# Fitting a nanobody to DndE

How can a binder cover a greasy surface without crowding it or stranding its polar neighbours? The target, the DNA sulfur modification protein DndE from Alteromonadales, poses this problem at a largely helical site where aliphatic and aromatic side chains lie among charged and hydrogen-bonding groups.

Target sequence, possibly a single domain: MLPNSFSLNKTTEDRLKLLKLRTGVAPNVSARLAFFKSIHSGFKATNWGDYVIDGGLRLDKLTWLGSNQLVIETVLKSYYPRIESVTEMQRVWAMHVEHGSASFHNRYDLGDFVSEILK

Starting nanobody: QVKLEESGGGLVQAGGSLRLSCAASGRTSSIILTGWFRQTPGKERELVAAIIRRIGFTHYADSVKGRFTISRDNAKSTVYLQMNSLKPEDTAVYYCAAFLLSDLRLYWGPGTQVTVSS

Structure prediction before any mutation:
Amino acid sequence: MLPNSFSLNKTTEDRLKLLKLRTGVAPNVSARLAFFKSIHSGFKATNWGDYVIDGGLRLDKLTWLGSNQLVIETVLKSYYPRIESVTEMQRVWAMHVEHGSASFHNRYDLGDFVSEILK
Amino acid sequence: QVKLEESGGGLVQAGGSLRLSCAASGRTSSIILTGWFRQTPGKERELVAAIIRRIGFTHYADSVKGRFTISRDNAKSTVYLQMNSLKPEDTAVYYCAAFLLSDLRLYWGPGTQVTVSS
């Protein structure tokens, strides 16, 4: 299970804030898109014990996950069946968001971003 | 954006087995996850099993662990649910559902009836 409120690492948070300046897409929306883009690619996180959650944007679970909460938590349980800690679950979620957002460019306009997601 | 069609439902005696199939057509490469849900009259639809299209990882409801197995054949865009050691409480309409990257929505099949007689 993911915790009731949580954050990204600072690098990912800054990336999504910069994306918002160009596209108008809020970080909670682009984080969900990045998460699923990461899952779709087949990426699986490793070494989450060393991963630091140091972003300042703390949002509740409903805000991060939206209507996709069942799917996101089912995916995480499927990928990480041995994770029992909410802290570790937050880490792997954030690692997927970081991985999936690596292709997001701060030079995109909204049309470029939509095209990237739909390809 | 996808169409899903279940098959393999029917009547079976307790202790028996059935294999459900879910064939997908349309934007199948956008599928992230396919799952089986079931519903009995007067109750909410419950997740039974799920499989991640790309990497094949699975999730099961506690009530079916060890008895049901979900699998996929990506070349055929088909997902299977092997149901063993069936119990009368497994009687339900079983729905296939697929979650797509392209729009972050679940798409549902029409459902197939499974009836387990004692």

All structures are computed, and each change in binding reflects how a structure prediction model rates the interface, not a measurement. Numbering is sequential along each chain rather than by an antibody scheme. Every mutation is in the nanobody, and each variant is built on and compared with the template, the best design so far.

## Variant 1

Ser29 in CDR1 hydrogen-bonds through its backbone to target His40. In CDR3, Phe99 contacts target Phe36, Asn68 and Val71, and Leu101 contacts target Phe36 and His40. What does Ser29Ile + Phe99Met + Leu101Gln do?

Prediction: The variant ranks far worse and has no reliable binding pose. Losing an aromatic ring and adding an amide may weaken the cover over target Phe36, but the mutations cannot be judged separately.

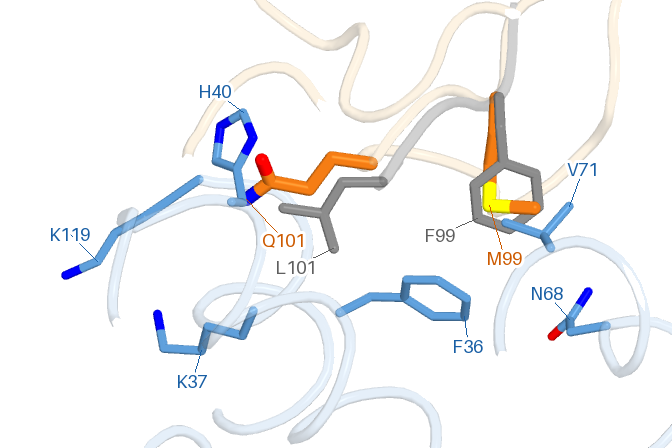
Leu101Gln and Phe99Met, laid onto the template's pose near target Phe36, His40 and Val71, with old side chains gray, new ones orange and target residues blue. Throughout, dashed lines are the polar contacts of just the one model drawn; the discussion ignores those that don't recur across predictions.

## Variant 2

Leu104 in CDR3 rests against target Leu33 and Phe36, and its backbone hydrogen-bonds to target Asn68. How does Leu104Ile fare?

Prediction: Predicted affinity decreases sharply, and the nanobody cannot be placed with confidence. Isoleucine is just as greasy but branches nearer the backbone, so shape probably matters here.

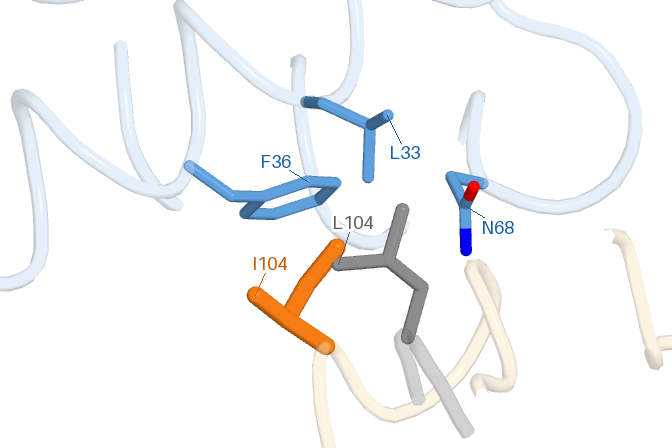
Leu104Ile beside target Leu33, Phe36 and Asn68.

## Variant 3

Phe57 in CDR2 lies against target Lys44, Ser78 and Tyr79. What follows from Phe57Ala?

Prediction: This variant ranks better and becomes the template. Ala57 touches only target Ser78. The ring's contacts are evidently dispensable, and removing its bulk may let CDR2 settle more comfortably.

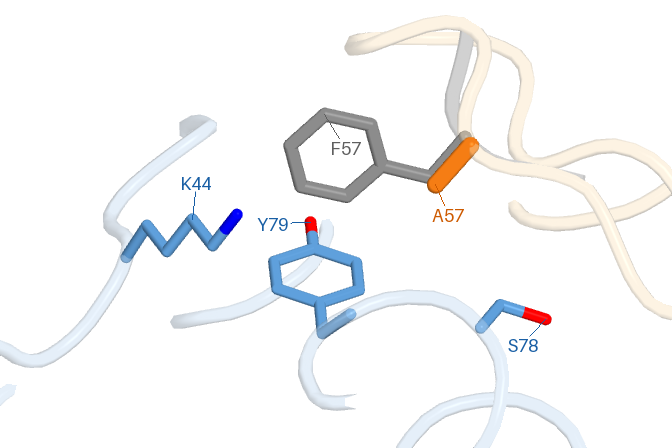
Phe57Ala near target Lys44, Ser78 and Tyr79.

## Variant 4

Ile55 in CDR2 meets target Gly42 and Tyr79. What is the effect of Ile55Phe?

Prediction: The nanobody is predicted to bind much more weakly, with an uncertain pose. A rigid ring may not fit where the loop approaches the target backbone at Gly42.

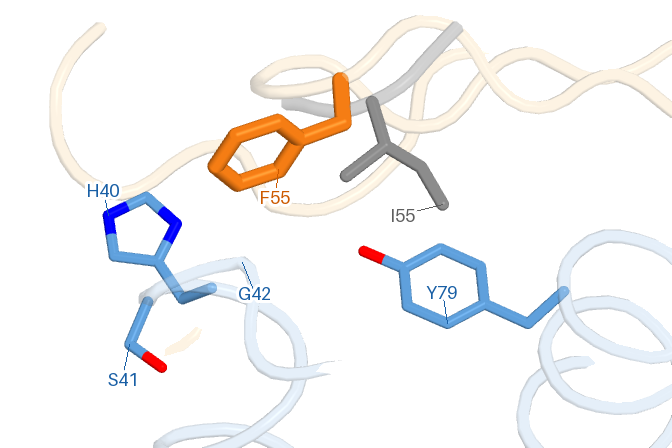
Ile55Phe near target Ser41, Gly42 and Tyr79.

## Variant 5

Ser30 in CDR1 grazes target His40, Ile52 in CDR2 contacts target Val75, Ser78 and Tyr79, and Phe99 sits against target Phe36, Asn68 and Val71. How does Ser30Asn + Ile52Val + Phe99Thr rank?

Prediction: It ranks far worse, and no dependable complex emerges. A small polar threonine could leave target Phe36 and Val71 poorly covered, though no single mutation is isolated.

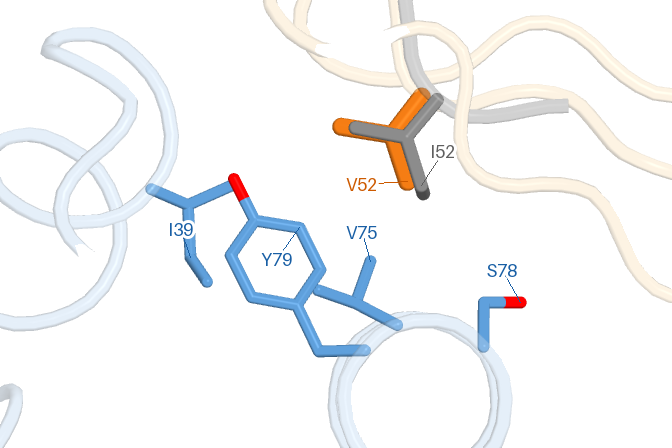
Ile52Val near target Val75, Ser78 and Tyr79.

## Variant 6

The template's Leu104 contacts target Leu33, Phe36 and Asn68. What happens with Leu104Gly?

Prediction: Predicted affinity decreases steeply, and the pose is unresolved. Glycine could still offer a backbone hydrogen bond, but it has no side chain to bury and probably loosens the loop.

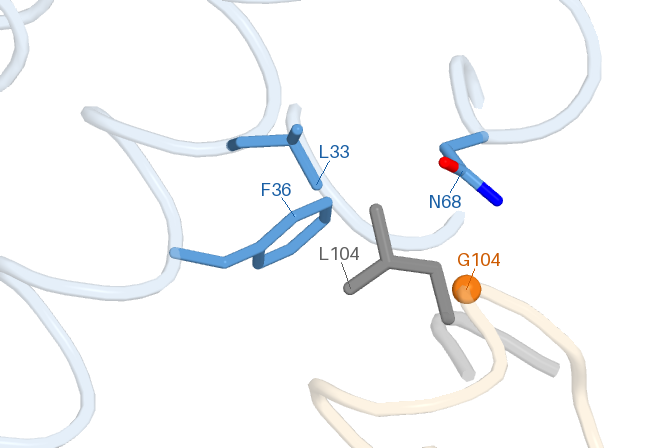
Leu104Gly beside target Leu33, Phe36 and Asn68.

## Variant 7

Ile52 nestles against target Val75, Ser78 and Tyr79. What does Ile52Leu change?

Prediction: The variant ranks far worse. Leu52 touches the same residues, while the nanobody's Arg54 loses contact with target Gly42. Moving the branch point may nudge CDR2, but the contacts hardly explain so large a drop.

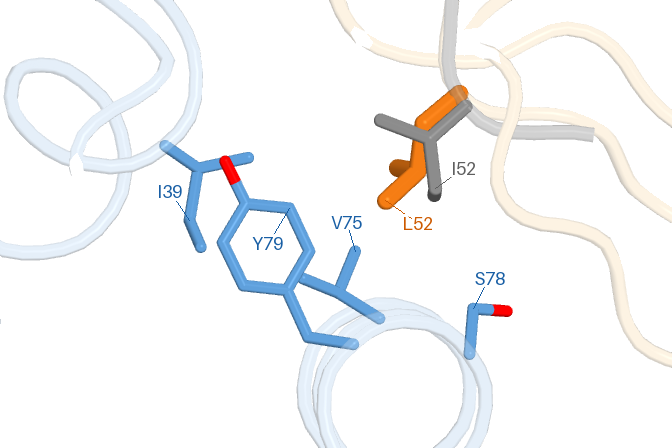
Ile52Leu near target Val75, Ser78 and Tyr79.

## Variant 8

Ser30 brushes target His40, Ile55 meets target Gly42 and Tyr79, and Phe99 contacts target Phe36, Asn68 and Val71. How does Ser30Tyr + Ile55Phe + Phe99Leu fare?

Prediction: It is predicted to bind far more weakly and has no trustworthy pose. Ile55Phe does this alone in variant 4, so the result says little about the other mutations.

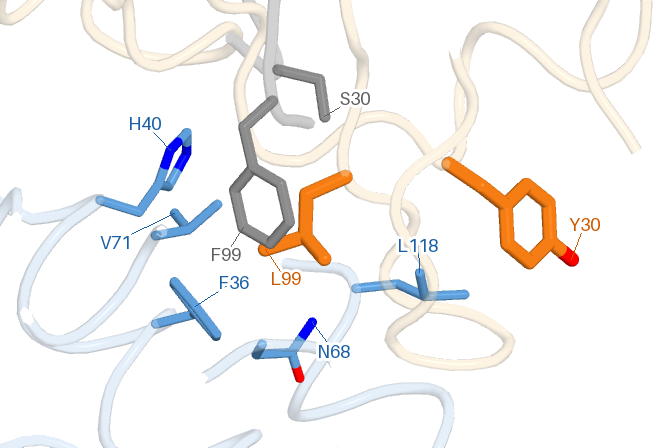
Phe99Leu and Ser30Tyr near target Phe36, His40, Asn68 and Val71.

## Variant 9

In CDR1, the Ser29 backbone bonds to target His40, and the nanobody's Leu33 touches target Thr74. Arg54 in CDR2 contacts target Ser41 and Gly42 and hydrogen-bonds to the target backbone at His40 and Ser41. What does Ser29Asp + Leu33Trp + Arg54Lys do?

Prediction: Predicted affinity increases greatly, making this the new template. Trp33 spans target Val71, Thr74 and Val75, Asp29 keeps the backbone bond, and Lys54 touches target Ser41 without arginine's hydrogen bonds. Leu104 also reaches target Arg32. The broad indole covering both valines is a plausible cause, but the credit belongs to the set.

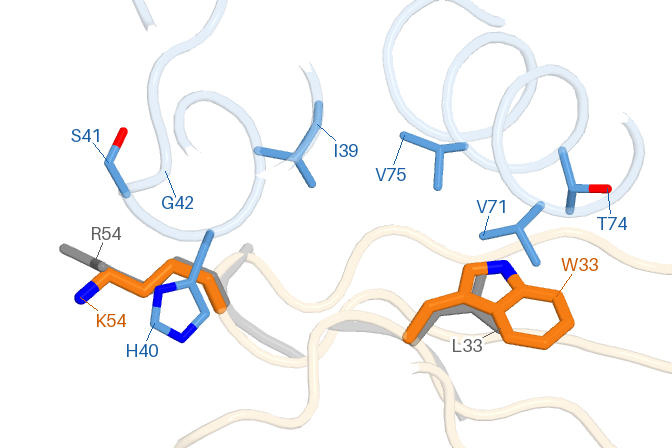
Arg54Lys and Leu33Trp near target Ser41, Val71, Thr74 and Val75.

## Variant 10

Leu101 lies against target Phe36 and His40. What is the result of Leu101Tyr?

Prediction: The variant ranks far worse. Tyr101 keeps both contacts, adds target Lys37 and Ile117, and hydrogen-bonds to the latter's backbone, while Leu104 loses target Arg32. The larger side chain may displace CDR3, so extra contacts need not mean a better fit.

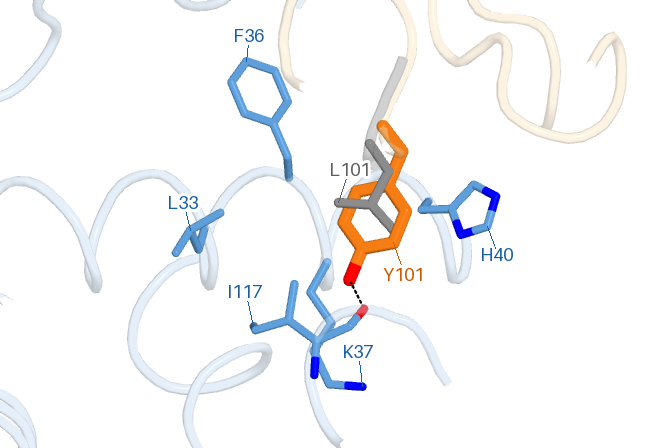
Leu101Tyr near target Phe36, Lys37, His40 and Ile117.

## Variant 11

Ile52 still contacts target Val75, Ser78 and Tyr79. How does Ile52Met compare?

Prediction: Predicted affinity decreases markedly, with no convincing pose. The longer side chain may lack room among this template's neighbouring residues.

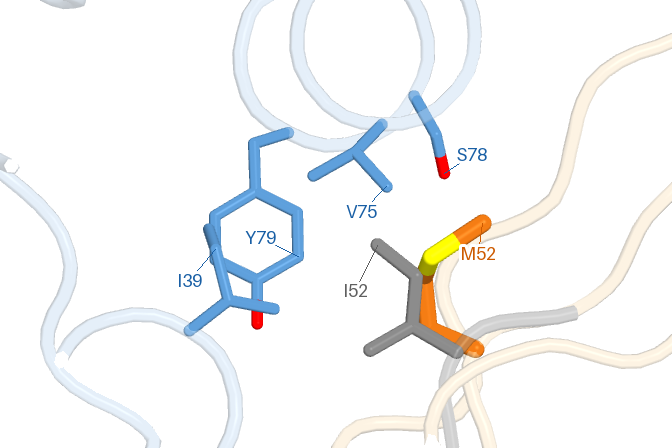
Ile52Met near target Val75, Ser78 and Tyr79.

## Variant 12

Leu104 now touches target Arg32, Leu33 and Phe36 and keeps its backbone bond to target Asn68. What follows from Leu104Gln?

Prediction: Binding is predicted to be much weaker. Gln104 still meets target Leu33 and Phe36 but loses Arg32 and the Asn68 bond, and framework Leu47 parts from target Thr74. Together with variants 2 and 6, this suggests that the position needs both leucine's shape and its nonpolar character.

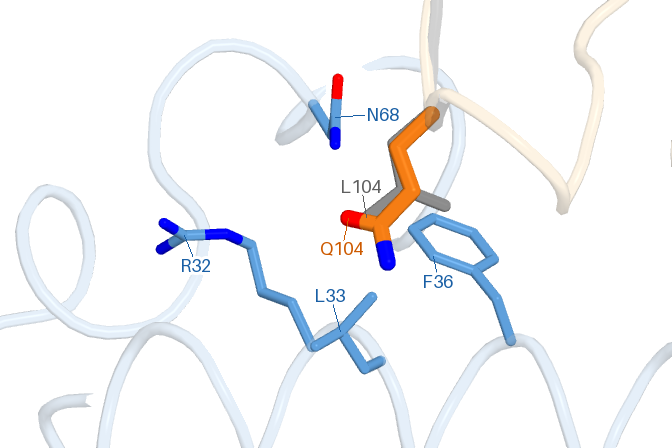
Leu104Gln beside target Arg32, Leu33, Phe36 and Asn68.

## Variant 13

The Asp29 backbone bonds to target His40, Ile52 contacts target Val75, Ser78 and Tyr79, and Phe99 contacts target Phe36, Asn68 and Val71. How does Asp29Glu + Ile52Leu + Phe99Tyr rank?

Prediction: It ranks far worse. Glu29 keeps the backbone bond and Tyr99 adds a hydrogen bond to target Asn68, but Leu52 loses target Ser78 and Ile55 loses target Gly42. Ile52Leu is a likely contributor, since it also loosens CDR2 from Gly42 in variant 7.

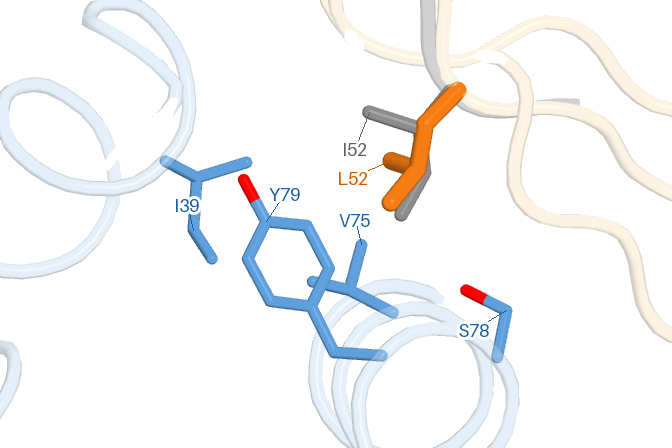
Ile52Leu near target Val75, Ser78 and Tyr79.

## Variant 14

Ile52 sits against target Val75, Ser78 and Tyr79. What does Ile52Val do alone?

Prediction: The variant is predicted to bind more tightly and takes over as the template. Val52 keeps target Val75 and Tyr79 but releases Ser78. Trp33 trades packing against target Thr74 for a hydrogen bond to it, and Ala57 reaches target Tyr79. Valine retains isoleucine's branching with one carbon fewer, which may give its neighbours room. Variant 5's loss therefore probably stems from its other mutations or its earlier template.

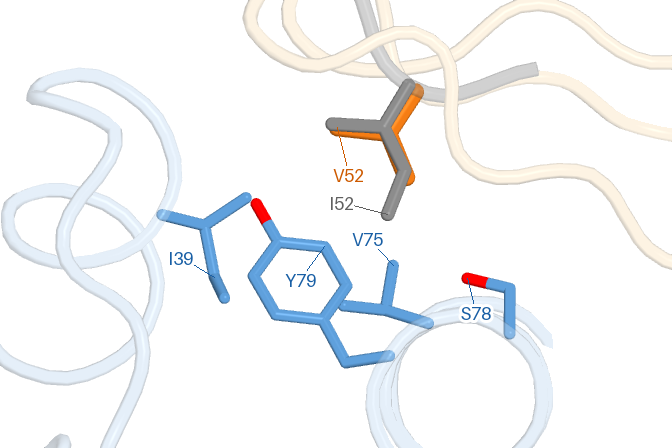
Ile52Val near target Val75, Ser78 and Tyr79.

## Variant 15

Phe99 contacts target Phe36, Asn68 and Val71. What is the effect of Phe99Leu alone?

Prediction: Predicted affinity is essentially unchanged, and the template stays. Leu99 keeps target Phe36 and Val71 but loses Asn68. Lys54 gains target His40, while Trp33 loses its bond to target Thr74. Nonpolar bulk seems to matter more here than an aromatic ring.

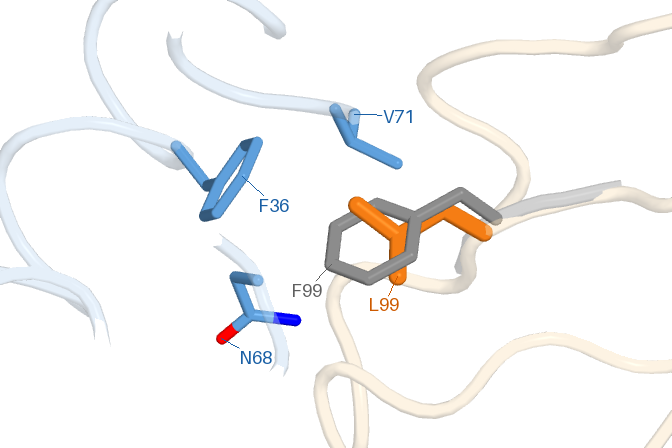
Phe99Leu beside target Phe36, Asn68 and Val71.

## Variant 16

Ile32 in CDR1 touches target Phe36, Ile39 and His40, Ala57 touches target Ser78 and Tyr79, and Leu104 contacts target Arg32, Leu33, Phe36 and Asn68. How does Ile32Phe + Ala57Val + Leu104Gln fare?

Prediction: It ranks far worse, with no credible placement. Leu104Gln is already costly alone, so any crowding by the two enlarged side chains remains conjecture.

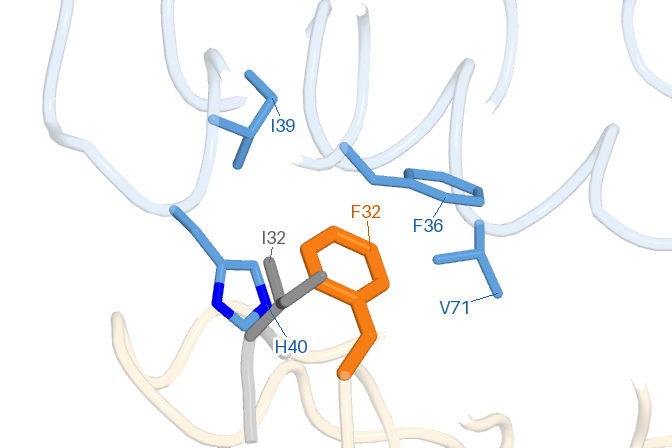
Ile32Phe near target Phe36, Ile39 and His40.

## Variant 17

Trp33 covers target Val71 and Val75 and bonds to Thr74, Val52 contacts target Val75 and Tyr79, and His59 in CDR2 touches target Thr74. What does Trp33Met + Val52Met + His59Asp do?

Prediction: It ranks about level with the template, which is retained. Met33 contacts target Val71 and Thr74, Met52 spans target Thr74, Val75, Ser78 and Tyr79, and Asp59 forms a salt bridge with target Lys77. Leu106 gains target Val71, while Ile32 loses target Ile39. Given variant 11, removing the indole may make room for Met52, or the salt bridge may offset a loss.

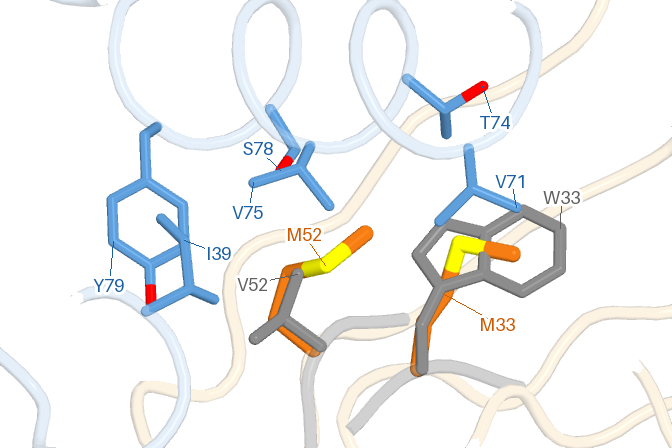
Val52Met and Trp33Met near target Val71, Thr74, Val75 and Tyr79.

## Variant 18

Ile31 in CDR1 makes only glancing contact with target His40, Ala57 touches target Ser78 and Tyr79, and His59 touches target Thr74. What follows from Ile31Thr + Ala57Lys + His59Asp?

Prediction: Predicted affinity decreases. Thr31 stays peripheral, and Asp59 again pairs with target Lys77. Lys57 keeps alanine's contacts but brings a positive charge close to target Lys44. That repulsion is a plausible cause, though it is not tested alone.

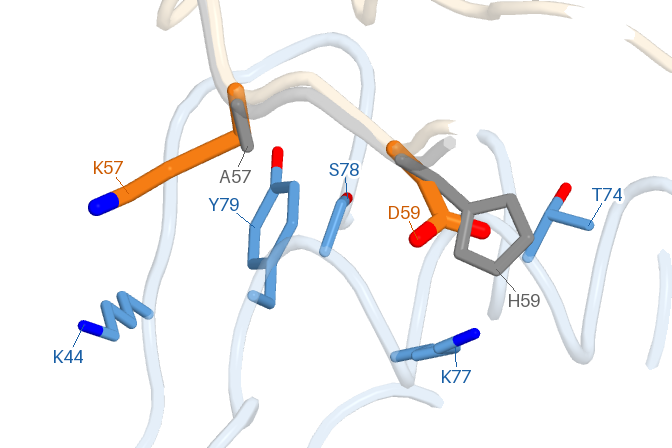
Ala57Lys and His59Asp near target Lys44, Lys77, Ser78 and Tyr79.

## What DndE asks of a binder

The best design is variant 14, carrying Ser29Asp + Leu33Trp + Ile52Val + Arg54Lys + Phe57Ala. It ranks far better than the start, and its predicted interface is confident.

Final nanobody: QVKLEESGGGLVQAGGSLRLSCAASGRTDSIIWTGWFRQTPGKERELVAAIVRKIGATHYADSVKGRFTISRDNAKSTVYLQMNSLKPEDTAVYYCAAFLLSDLRLYWGPGTQVTVSS

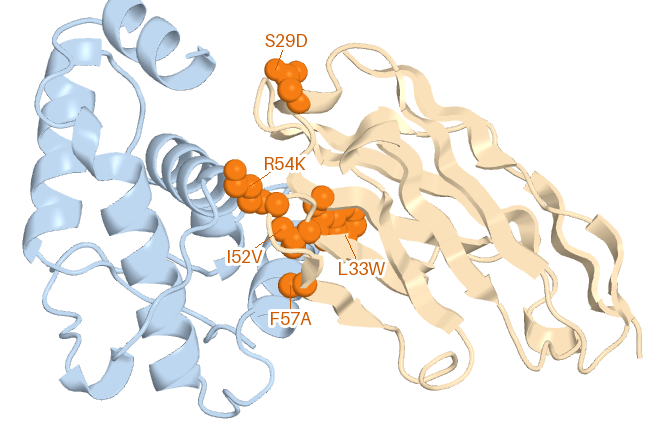
The final complex, with the target pale blue, the nanobody pale orange and side chains that differ from the start as orange spheres.

The predictions favor a close nonpolar fit around target Phe36, supplied by the nanobody's Ile32, Phe99, Leu101 and Leu104. Leucine is preferred at 104 over every replacement tried, and at 101 over tyrosine. Position 99 accepts phenylalanine or leucine.

Along the target helix bearing Val71, Thr74 and Val75, they favor the design with Trp33 and a compact Val52, although methionines at both positions rank similarly alongside Asp59. Framework Phe37 and Leu47 add contacts with target Leu70 and Thr74. Near target Tyr79, isoleucine is favored over phenylalanine at 55, and alanine over phenylalanine at 57.

The predictions argue against reshaping Leu104, putting aromatic rings at 55 or 101, placing leucine or methionine at 52 without other adjustments and, more tentatively, bringing positive charge near target Lys44. On this surface, they favor side chains that fit over those that simply touch more.